Mutating an antibody Fv against the ribosomal protein uL22

The target is the large ribosomal subunit protein uL22 from a bacterium of division TA06, and the binder is an antibody Fv with a heavy chain (HC) and a light chain (LC), each numbered sequentially from its first residue.

Target sequence: MEARAVSRFVRVSPRKARAVVDLIRGKDVSEALTVLKFLRRRAGKFVEKVVKSAASNAIDIAGKNKLDMDRLYIKEARVDEGARMKRFRPRAYGRASMIRHRTSHITVVVEEKKA

Starting design: VH: EVQLVESGAEVKKPGASVKVSCKASGYTDTIYLIHWVRQAPGQRLEWMGWILFNDGDTKYSQKFQDRVTITRDTSASTAYMELSSLRSEDTAIYYCARMEGFDEDNIAQYGDTGLEYWGQGTLVTVSS VL: QSALTQPASVSGSPGQSITISCTGTSSDVGRLEYVSWFQQHPGKAPKLMLYDVSKRASGVSSRFSGSKSGNTASLTISGLQAEDEADYYCSSRGKGLREVFGGGTKLTVL

In silico complex, binder last:
Amino acid sequence: MEARAVSRFVRVSPRKARAVVDLIRGKDVSEALTVLKFLRRRAGKFVEKVVKSAASNAIDIAGKNKLDMDRLYIKEARVDEGARMKRFRPRAYGRASMIRHRTSHITVVVEEKKA
Amino acid sequence: EVQLVESGAEVKKPGASVKVSCKASGYTDTIYLIHWVRQAPGQRLEWMGWILFNDGDTKYSQKFQDRVTITRDTSASTAYMELSSLRSEDTAIYYCARMEGFDEDNIAQYGDTGLEYWGQGTLVTVSS
Amino acid sequence: QSALTQPASVSGSPGQSITISCTGTSSDVGRLEYVSWFQQHPGKAPKLMLYDVSKRASGVSSRFSGSKSGNTASLTISGLQAEDEADYYCSSRGKGLREVFGGGTKLTVL
Repeated sequence: MEARAVSRFVRVSPRKARAVVDLIRGKDVSEALTVLKFLRRRAGKFVEKVVKSAASNAIDIAGKNKLDMDRLYIKEARVDEGARMKRFRPRAYGRASMIRHRTSHITVVVEEKKA
Repeated sequence: EVQLVESGAEVKKPGASVKVSCKASGYTDTIYLIHWVRQAPGQRLEWMGWILFNDGDTKYSQKFQDRVTITRDTSASTAYMELSSLRSEDTAIYYCARMEGFDEDNIAQYGDTGLEYWGQGTLVTVSS
Repeated sequence: QSALTQPASVSGSPGQSITISCTGTSSDVGRLEYVSWFQQHPGKAPKLMLYDVSKRASGVSSRFSGSKSGNTASLTISGLQAEDEADYYCSSRGKGLREVFGGGTKLTVL
């Protein structure tokens, strides 16, 4: 059985988010969550939330006591580029500059391990 | 500069418990693991477990999970390892070691973190 | 059966190069991931020499290098010096950030 979660328009660049999802792809959910807690910055926290959501969805579908989170692994983890956010930063002499902030769509699919 | 200072040597009888402390100097707002590793005389290094200092989450070696408890006191920047039901074969030097958390801006260096900082070791002797 | 296997001892003469092997198993705790190497002199705590297979820890001489092929990691010490005489341990990062240590190798410099 499998379940997925998606977080859209996350305020982290796709490159940074991909590095994090590449780190956890194929790992057991419990191991992935441990590794994600060890990351110092925001991309790890965003990915952690999606992994938790995917695992919770799997447990909900199976019913309580039917599926242990230790039985789940990260089958798929990917990042798609979201909309870029344009921001203006005031500078001296009334001049402003445009700063582009990338966003990401983070998808995680979890699946029950084969016995 | 991170330094780990462990508590002093201990002599215990079989069946007792021992609690070794590991005080860290350094940043209190960084993410890190404190690992506990022991070494019996003439024997290899043996991993016992870790604590994620920030939230207190632990992992234990299967060999020790029934007898070891790792805790921390964030206000004292100190981790503790308690080993219960001591036997003579628990005579060893007990080390703490600190592994820094990764910066995700350098995530390609996830494996760049290692057990860089070690305490001086605490000799625990278990004898009748 | 989950230990990392190292030779019990190796020896070399000053100026030579030697290699210490570390062979893993297929188990959760024997995987060769994020391999580290430690040097330990008698009565001292282990010192991290290499991490992530081949990356040198701060202040470690370029004489120390690491590699991995298949299920075997290697520590190579070139230009052997008397102070290199020590015990050397490999470790692997296991599941859940566990550490698995090899049995250690005693290096003698003749």

Nobody has made or tested any of these binders; every structure and every effect on binding described here is a computed prediction.

The first mutant carries LC G96Y, in CDR-L3. In the starting design, Gly96 has no side chain to offer and only grazes Glu31 and Thr34 of the target. The effect of G96Y on binding is predicted to be strongly favorable, and the mutant becomes the current lead. In the model, Tyr96 lies against Ser30 and Glu31, hydrogen-bonds to Ser30, and makes a hydrogen bond to Glu31 through its own backbone. A likely reason is that a large aromatic side chain with a polar hydroxyl fills space that glycine leaves empty.

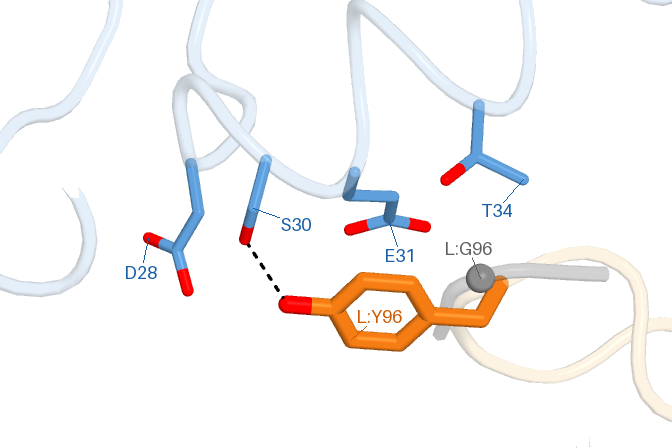
Close-up of LC G96Y, with the old side chain in gray, the new one in orange and target residues Asp28, Ser30, Glu31 and Thr34 in blue. Dashes in these pictures mark polar contacts in a single prediction; only those that persist from model to model count as bonds in the text.

The next mutation is HC T30Y, in CDR-H1. Thr30 sits at the edge of the interface, where it makes only slight contact with the target's Arg40. The T30Y variant probably binds the target worse, according to the prediction, so Thr30 stays. Tyr30 settles into no lasting contact with the target, and the hydrogen bond between LC Tyr96 and the target's Ser30 disappears from the model. The added bulk seems to find no partner here, though whether it causes the loss at Tyr96 is unclear.

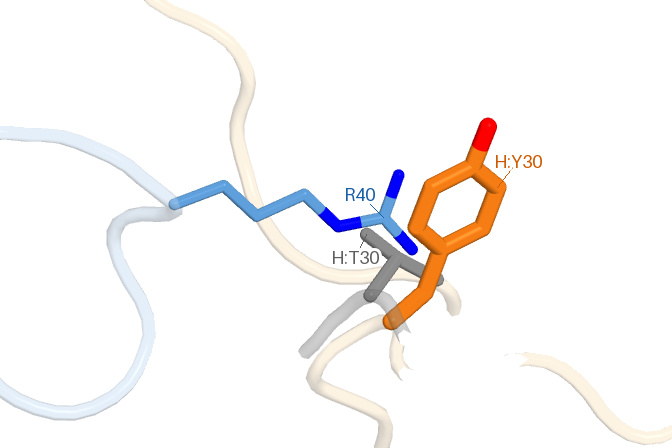
Close-up of HC T30Y near the target's Arg40.

LC Y96N returns to CDR-L3. In the current lead, Tyr96 covers Ser30 and Glu31, hydrogen-bonds to Ser30, and reaches Glu31 through its backbone. The predicted change in binding for Y96N is a decrease, and Tyr96 is kept. Asn96 still touches Glu31 and keeps the backbone hydrogen bond, but its contacts with Ser30 are gone. Elsewhere, HC Asp103 no longer rests against the target's Arg41. Asparagine is polar but much smaller than tyrosine and not aromatic, so it probably covers too little of this patch.

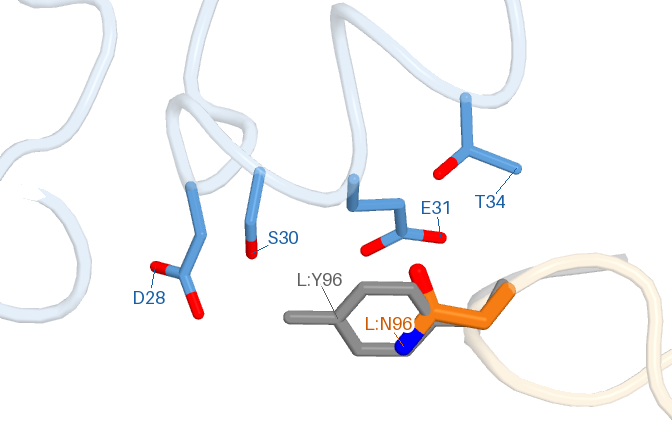
Close-up of LC Y96N beside the target's Asp28, Ser30, Glu31 and Thr34.

The same position is tried with LC Y96R, which replaces the tyrosine and its contacts with Ser30 and Glu31 by a long, positively charged side chain. Affinity for the target after Y96R is predicted to be greatly reduced, and the current lead is unchanged. Arg96 lies against Glu31 and Thr34 and keeps the backbone hydrogen bond to Glu31, while LC Leu97 gains contact with Thr34. The contacts with Ser30 are lost, and no salt bridge to Glu31 appears despite the opposite charges. Length and charge do not seem to replace the aromatic ring, although the contacts alone hardly explain so large a drop.

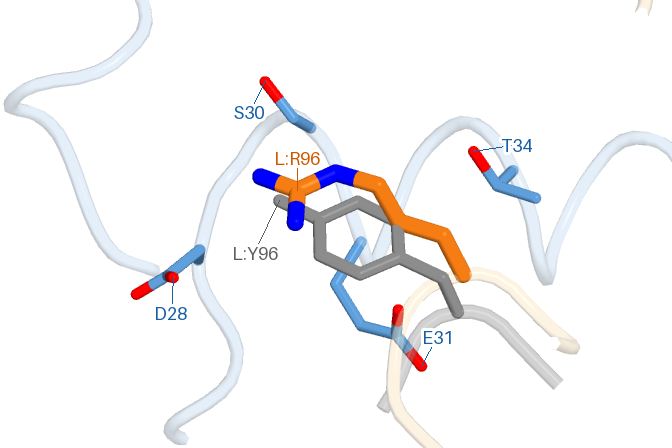
Close-up of LC Y96R beside the target's Asp28, Ser30, Glu31 and Thr34.

HC E100D shortens an acidic side chain in CDR-H3. In the current lead, Glu100 makes only light contact with the target's Phe38 and Arg40. E100D, compared with the current lead, is predicted to preserve affinity for the target, and the lead keeps its glutamate. Asp100 touches the same two residues just as lightly. The negative charge is retained and little contact was at stake, which probably accounts for the neutral result.

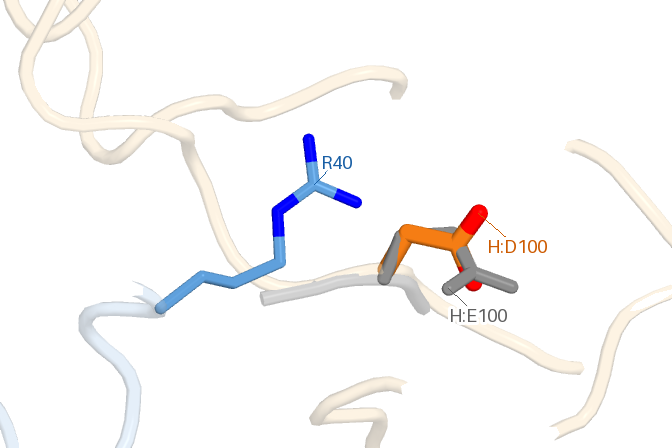
Close-up of HC E100D near the target's Arg40.

HC I107L exchanges one hydrophobic residue for another of the same size, further along CDR-H3. Ile107 rests against the target's Ala19. With I107L in place, the binder plausibly binds the target better, by prediction, and the mutation is carried forward. Leu107 stays on Ala19 and also reaches Val20. Leucine's different branching may let it spread over both of these small hydrophobic residues.

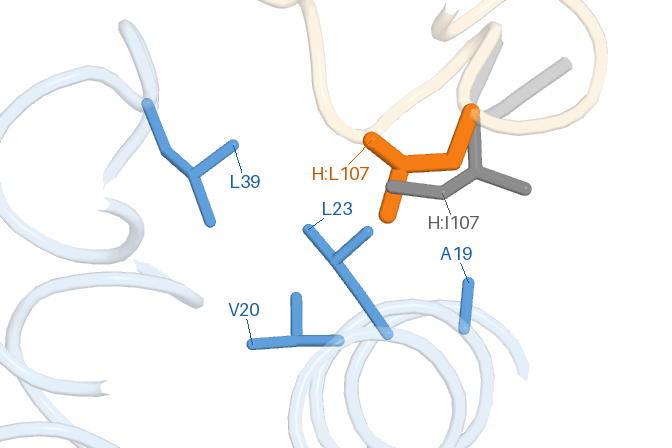
Close-up of HC I107L among the target's Ala19, Val20, Leu23 and Leu39.

HC D55A removes a charge from CDR-H2. Asp55 forms a salt bridge with the target's Lys37. The effect of D55A on binding is predicted to be neutral, and the lead keeps its aspartate. Ala55 has no lasting contact with the target, while HC Glu104 comes to rest against Ala43. Losing a salt bridge at no predicted cost is worth noticing. One possible reason is that HC Asp57 also pairs with Lys37 in the starting design, so the lysine may not depend on Asp55.

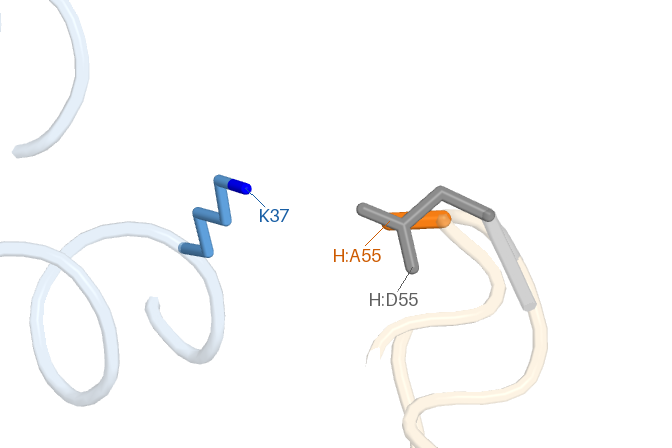
Close-up of HC D55A near the target's Lys37.

HC T30F puts a different aromatic residue at the edge position in CDR-H1, where Thr30 only brushes Arg40. The T30F variant probably binds the target worse, in the model's estimate, and Thr30 remains. Phe30 makes no lasting contact. Around it, HC Asp29 and HC Glu100 both form salt bridges with Arg40 and HC Glu104 touches Ala43, but Glu104 loses its hydrogen bond to the backbone of Arg40. These mixed changes do not explain the result by themselves. As with tyrosine here, a large aromatic side chain appears to gain nothing from the target.

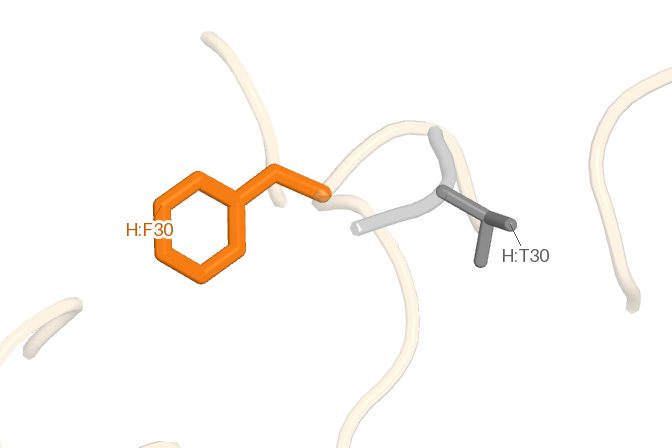
Close-up of HC T30F, with the old binder laid onto the new pose and no target residue near enough to be drawn.

LC L97T swaps a hydrophobic side chain in CDR-L3 for a smaller, more polar one. Leu97 lies against the target's Val35 and Phe38. The predicted change in binding for L97T is a large decrease, so Leu97 stays. Thr97 only skims Phe38 and loses Val35. On the heavy chain, Glu104 loses its hydrogen bonds to the backbone of Arg40 and Gly44, Leu107 comes away from Ala19, and Arg98 sits close to Arg40, which carries the same charge. Two gains at Arg40, a salt bridge from Glu100 and a hydrogen bond from the backbone of Ile31, do not offset this in the prediction. Threonine is probably too small and too polar to cover this hydrophobic surface.

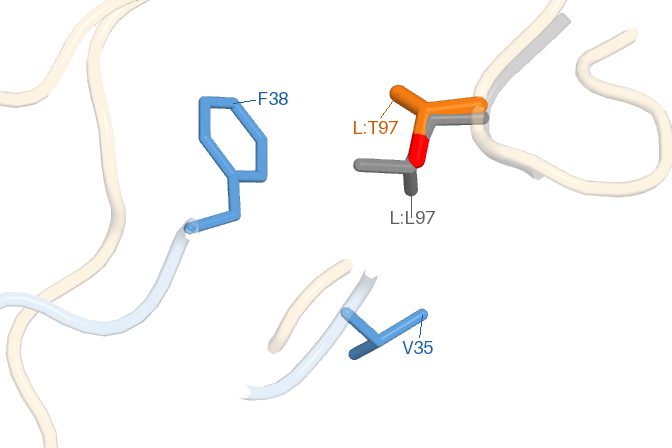
Close-up of LC L97T against the target's Val35 and Phe38.

HC D105P replaces an acidic residue in CDR-H3 with proline. Asp105 forms a salt bridge with the target's Lys16. Affinity for the target after D105P is predicted to be reduced, and Asp105 is kept. Pro105 makes only passing contact with Arg41, and the salt bridge is gone. HC Glu104 next door loses its contacts with Val20 and Leu39 and its hydrogen bond to the backbone of Arg40, while HC Glu100 gains a salt bridge with Arg40. An uncharged proline cannot pair with Lys16, which is a likely part of the cost.

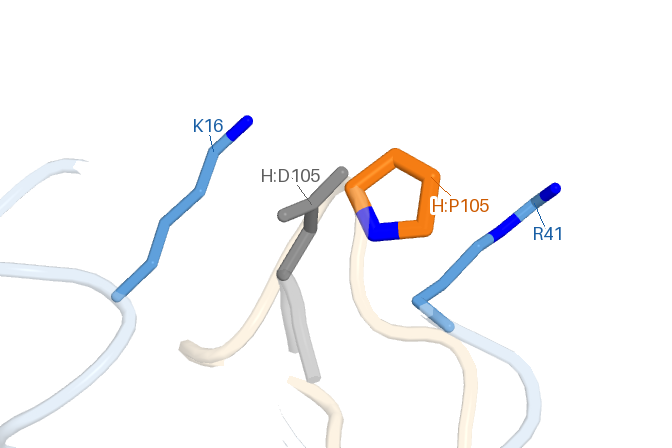
Close-up of HC D105P near the target's Lys16 and Arg41.

HC F102M replaces an aromatic side chain in CDR-H3 with a flexible, hydrophobic one. Phe102 lies against the target's Phe38 and Leu39, and its backbone hydrogen-bonds to the backbone of Phe38 and Arg40. F102M, compared with the current lead, is predicted to enhance affinity for the target, and it is carried forward. Met102 keeps all of those contacts, and HC Asp105 now also rests against Arg41. The contacts barely distinguish the two versions, but methionine's flexibility may suit this hydrophobic spot.

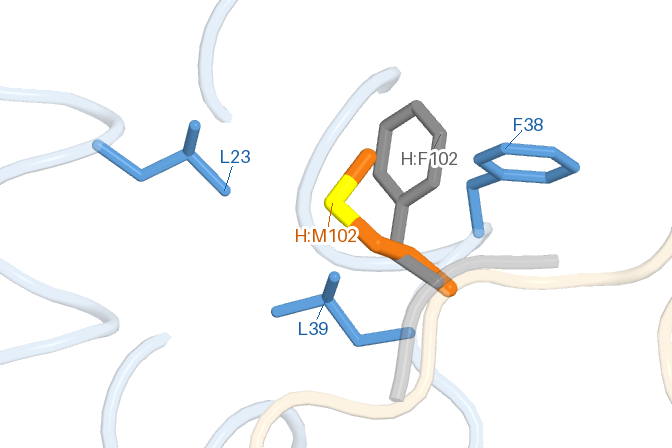
Close-up of HC F102M against the target's Leu23, Phe38 and Leu39.

HC E116Q neutralizes a charge near the end of CDR-H3, where Glu116 has no lasting contact with the target. With E116Q in place, the binder plausibly binds the target about the same, by prediction, and the lead keeps Glu116. Gln116 does not reach the target either. The two side chains are similar in size, and the lost charge had no partner on the target.

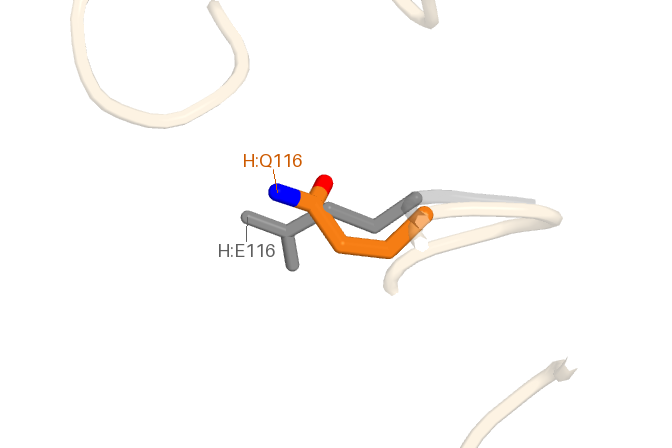
Close-up of HC E116Q, with no target residue near enough to be drawn.

HC A108S adds a hydroxyl group in CDR-H3, right beside Leu107. Ala108 itself makes no lasting contact with the target. The effect of A108S on binding is predicted to be neutral, and alanine stays. Ser108 makes no contact either, so such a small polar addition probably has nothing on the target to act on.

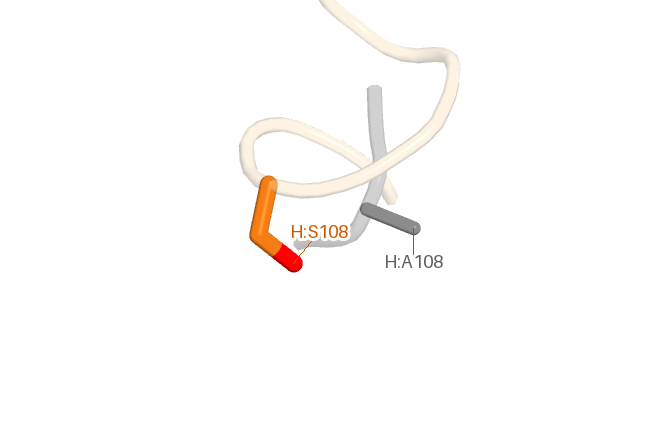
Close-up of HC A108S, with no target residue near enough to be drawn.

HC I31D places a negative charge in CDR-H1. Ile31 lies against the target's Phe38 and Arg40. The I31D variant probably binds the target much worse, according to the prediction, and Ile31 remains. The model does not settle on a reliable arrangement for this mutant, so its new contacts cannot be read. A plausible reason is that a charged side chain is a poor match for Phe38, and having Arg40 nearby does not appear to compensate.

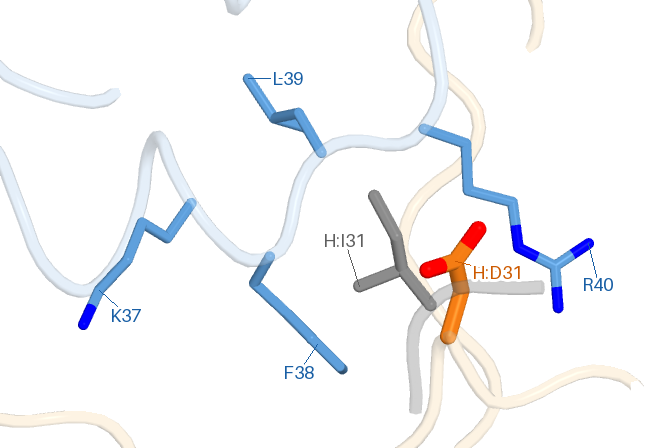
Close-up of HC I31D near the target's Lys37, Phe38, Leu39 and Arg40.

HC D55E lengthens the acidic side chain in CDR-H2 that pairs with the target's Lys37. The predicted change in binding for D55E is none, and the lead keeps Asp55. Glu55 forms the same salt bridge. The charge is preserved, and this position already tolerates alanine in the predictions, so a neutral result is consistent.

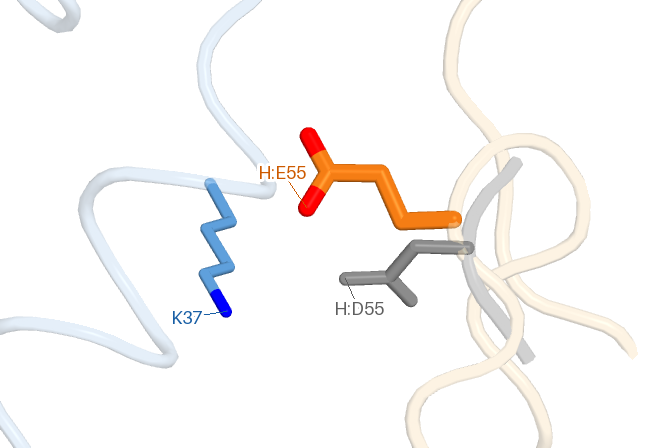
Close-up of HC D55E near the target's Lys37.

HC M99F puts an aromatic ring at the start of CDR-H3, where Met99 lies against the target's Phe38. Affinity for the target after M99F is predicted to be greatly reduced, and Met99 stays. Phe99 still touches Phe38, and HC Glu104 even gains contact with Ala43, so the contacts do not explain the drop. Perhaps the bulkier, more rigid ring fits poorly in this spot.

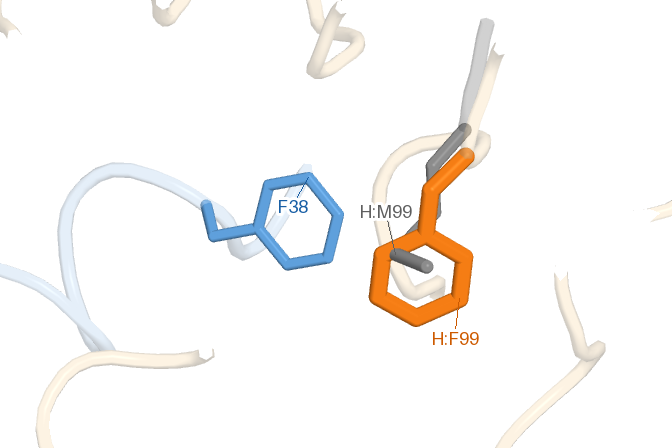
Close-up of HC M99F against the target's Phe38.

The overall best design is therefore the starting Fv with LC G96Y, HC I107L and HC F102M, and it is predicted to bind far better than the start.

Final design: VH: EVQLVESGAEVKKPGASVKVSCKASGYTDTIYLIHWVRQAPGQRLEWMGWILFNDGDTKYSQKFQDRVTITRDTSASTAYMELSSLRSEDTAIYYCARMEGMDEDNLAQYGDTGLEYWGQGTLVTVSS VL: QSALTQPASVSGSPGQSITISCTGTSSDVGRLEYVSWFQQHPGKAPKLMLYDVSKRASGVSSRFSGSKSGNTASLTISGLQAEDEADYYCSSRGKYLREVFGGGTKLTVL

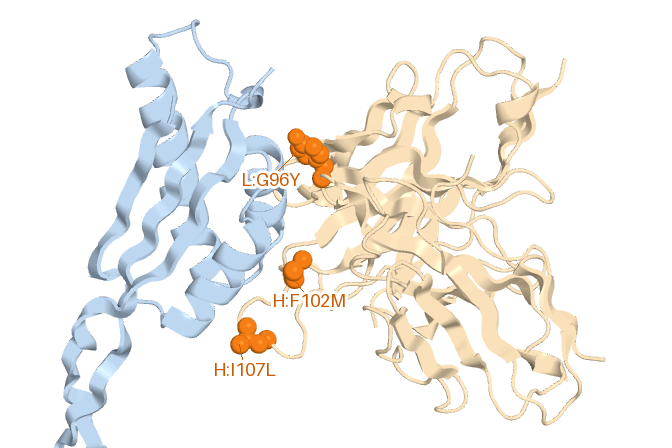
The whole final complex, with the target in pale blue, the binder in pale orange and the side chains that differ from the start as orange spheres.

What this target wants from a binder, as far as the predictions go, is a hydrophobic center with well-chosen polar contacts around it. The center is built on the target's Phe38, with Val35, Leu39, Ala19 and Val20 nearby. LC97 favors leucine over threonine, and HC31 favors isoleucine over aspartate. Shape appears to matter as well as greasiness: HC99 favors methionine over phenylalanine, as does HC102, and HC107 favors leucine over isoleucine.

At the target's Ser30 and Glu31, LC96 favors tyrosine. Glycine, asparagine and arginine are all predicted to be weaker there, so neither a small polar group nor a positive charge stands in for the aromatic ring and its hydroxyl.

The target's Lys16, Lys37, Arg40 and Arg41 invite acidic partners, but not every salt bridge carries equal weight. HC105 favors aspartate over proline, though that swap changes shape as well as charge. HC55 tolerates aspartate, glutamate or alanine, and HC100 accepts either acid.

The predictions advise against large aromatic residues at HC30, where both tyrosine and phenylalanine fare worse than threonine. HC108 and HC116 do not touch the target, and the single change tried at each makes little difference, so they offer little to gain. The broader lesson is to fill empty space where the target can meet the new side chain, and to keep charge and excess bulk out of the hydrophobic center.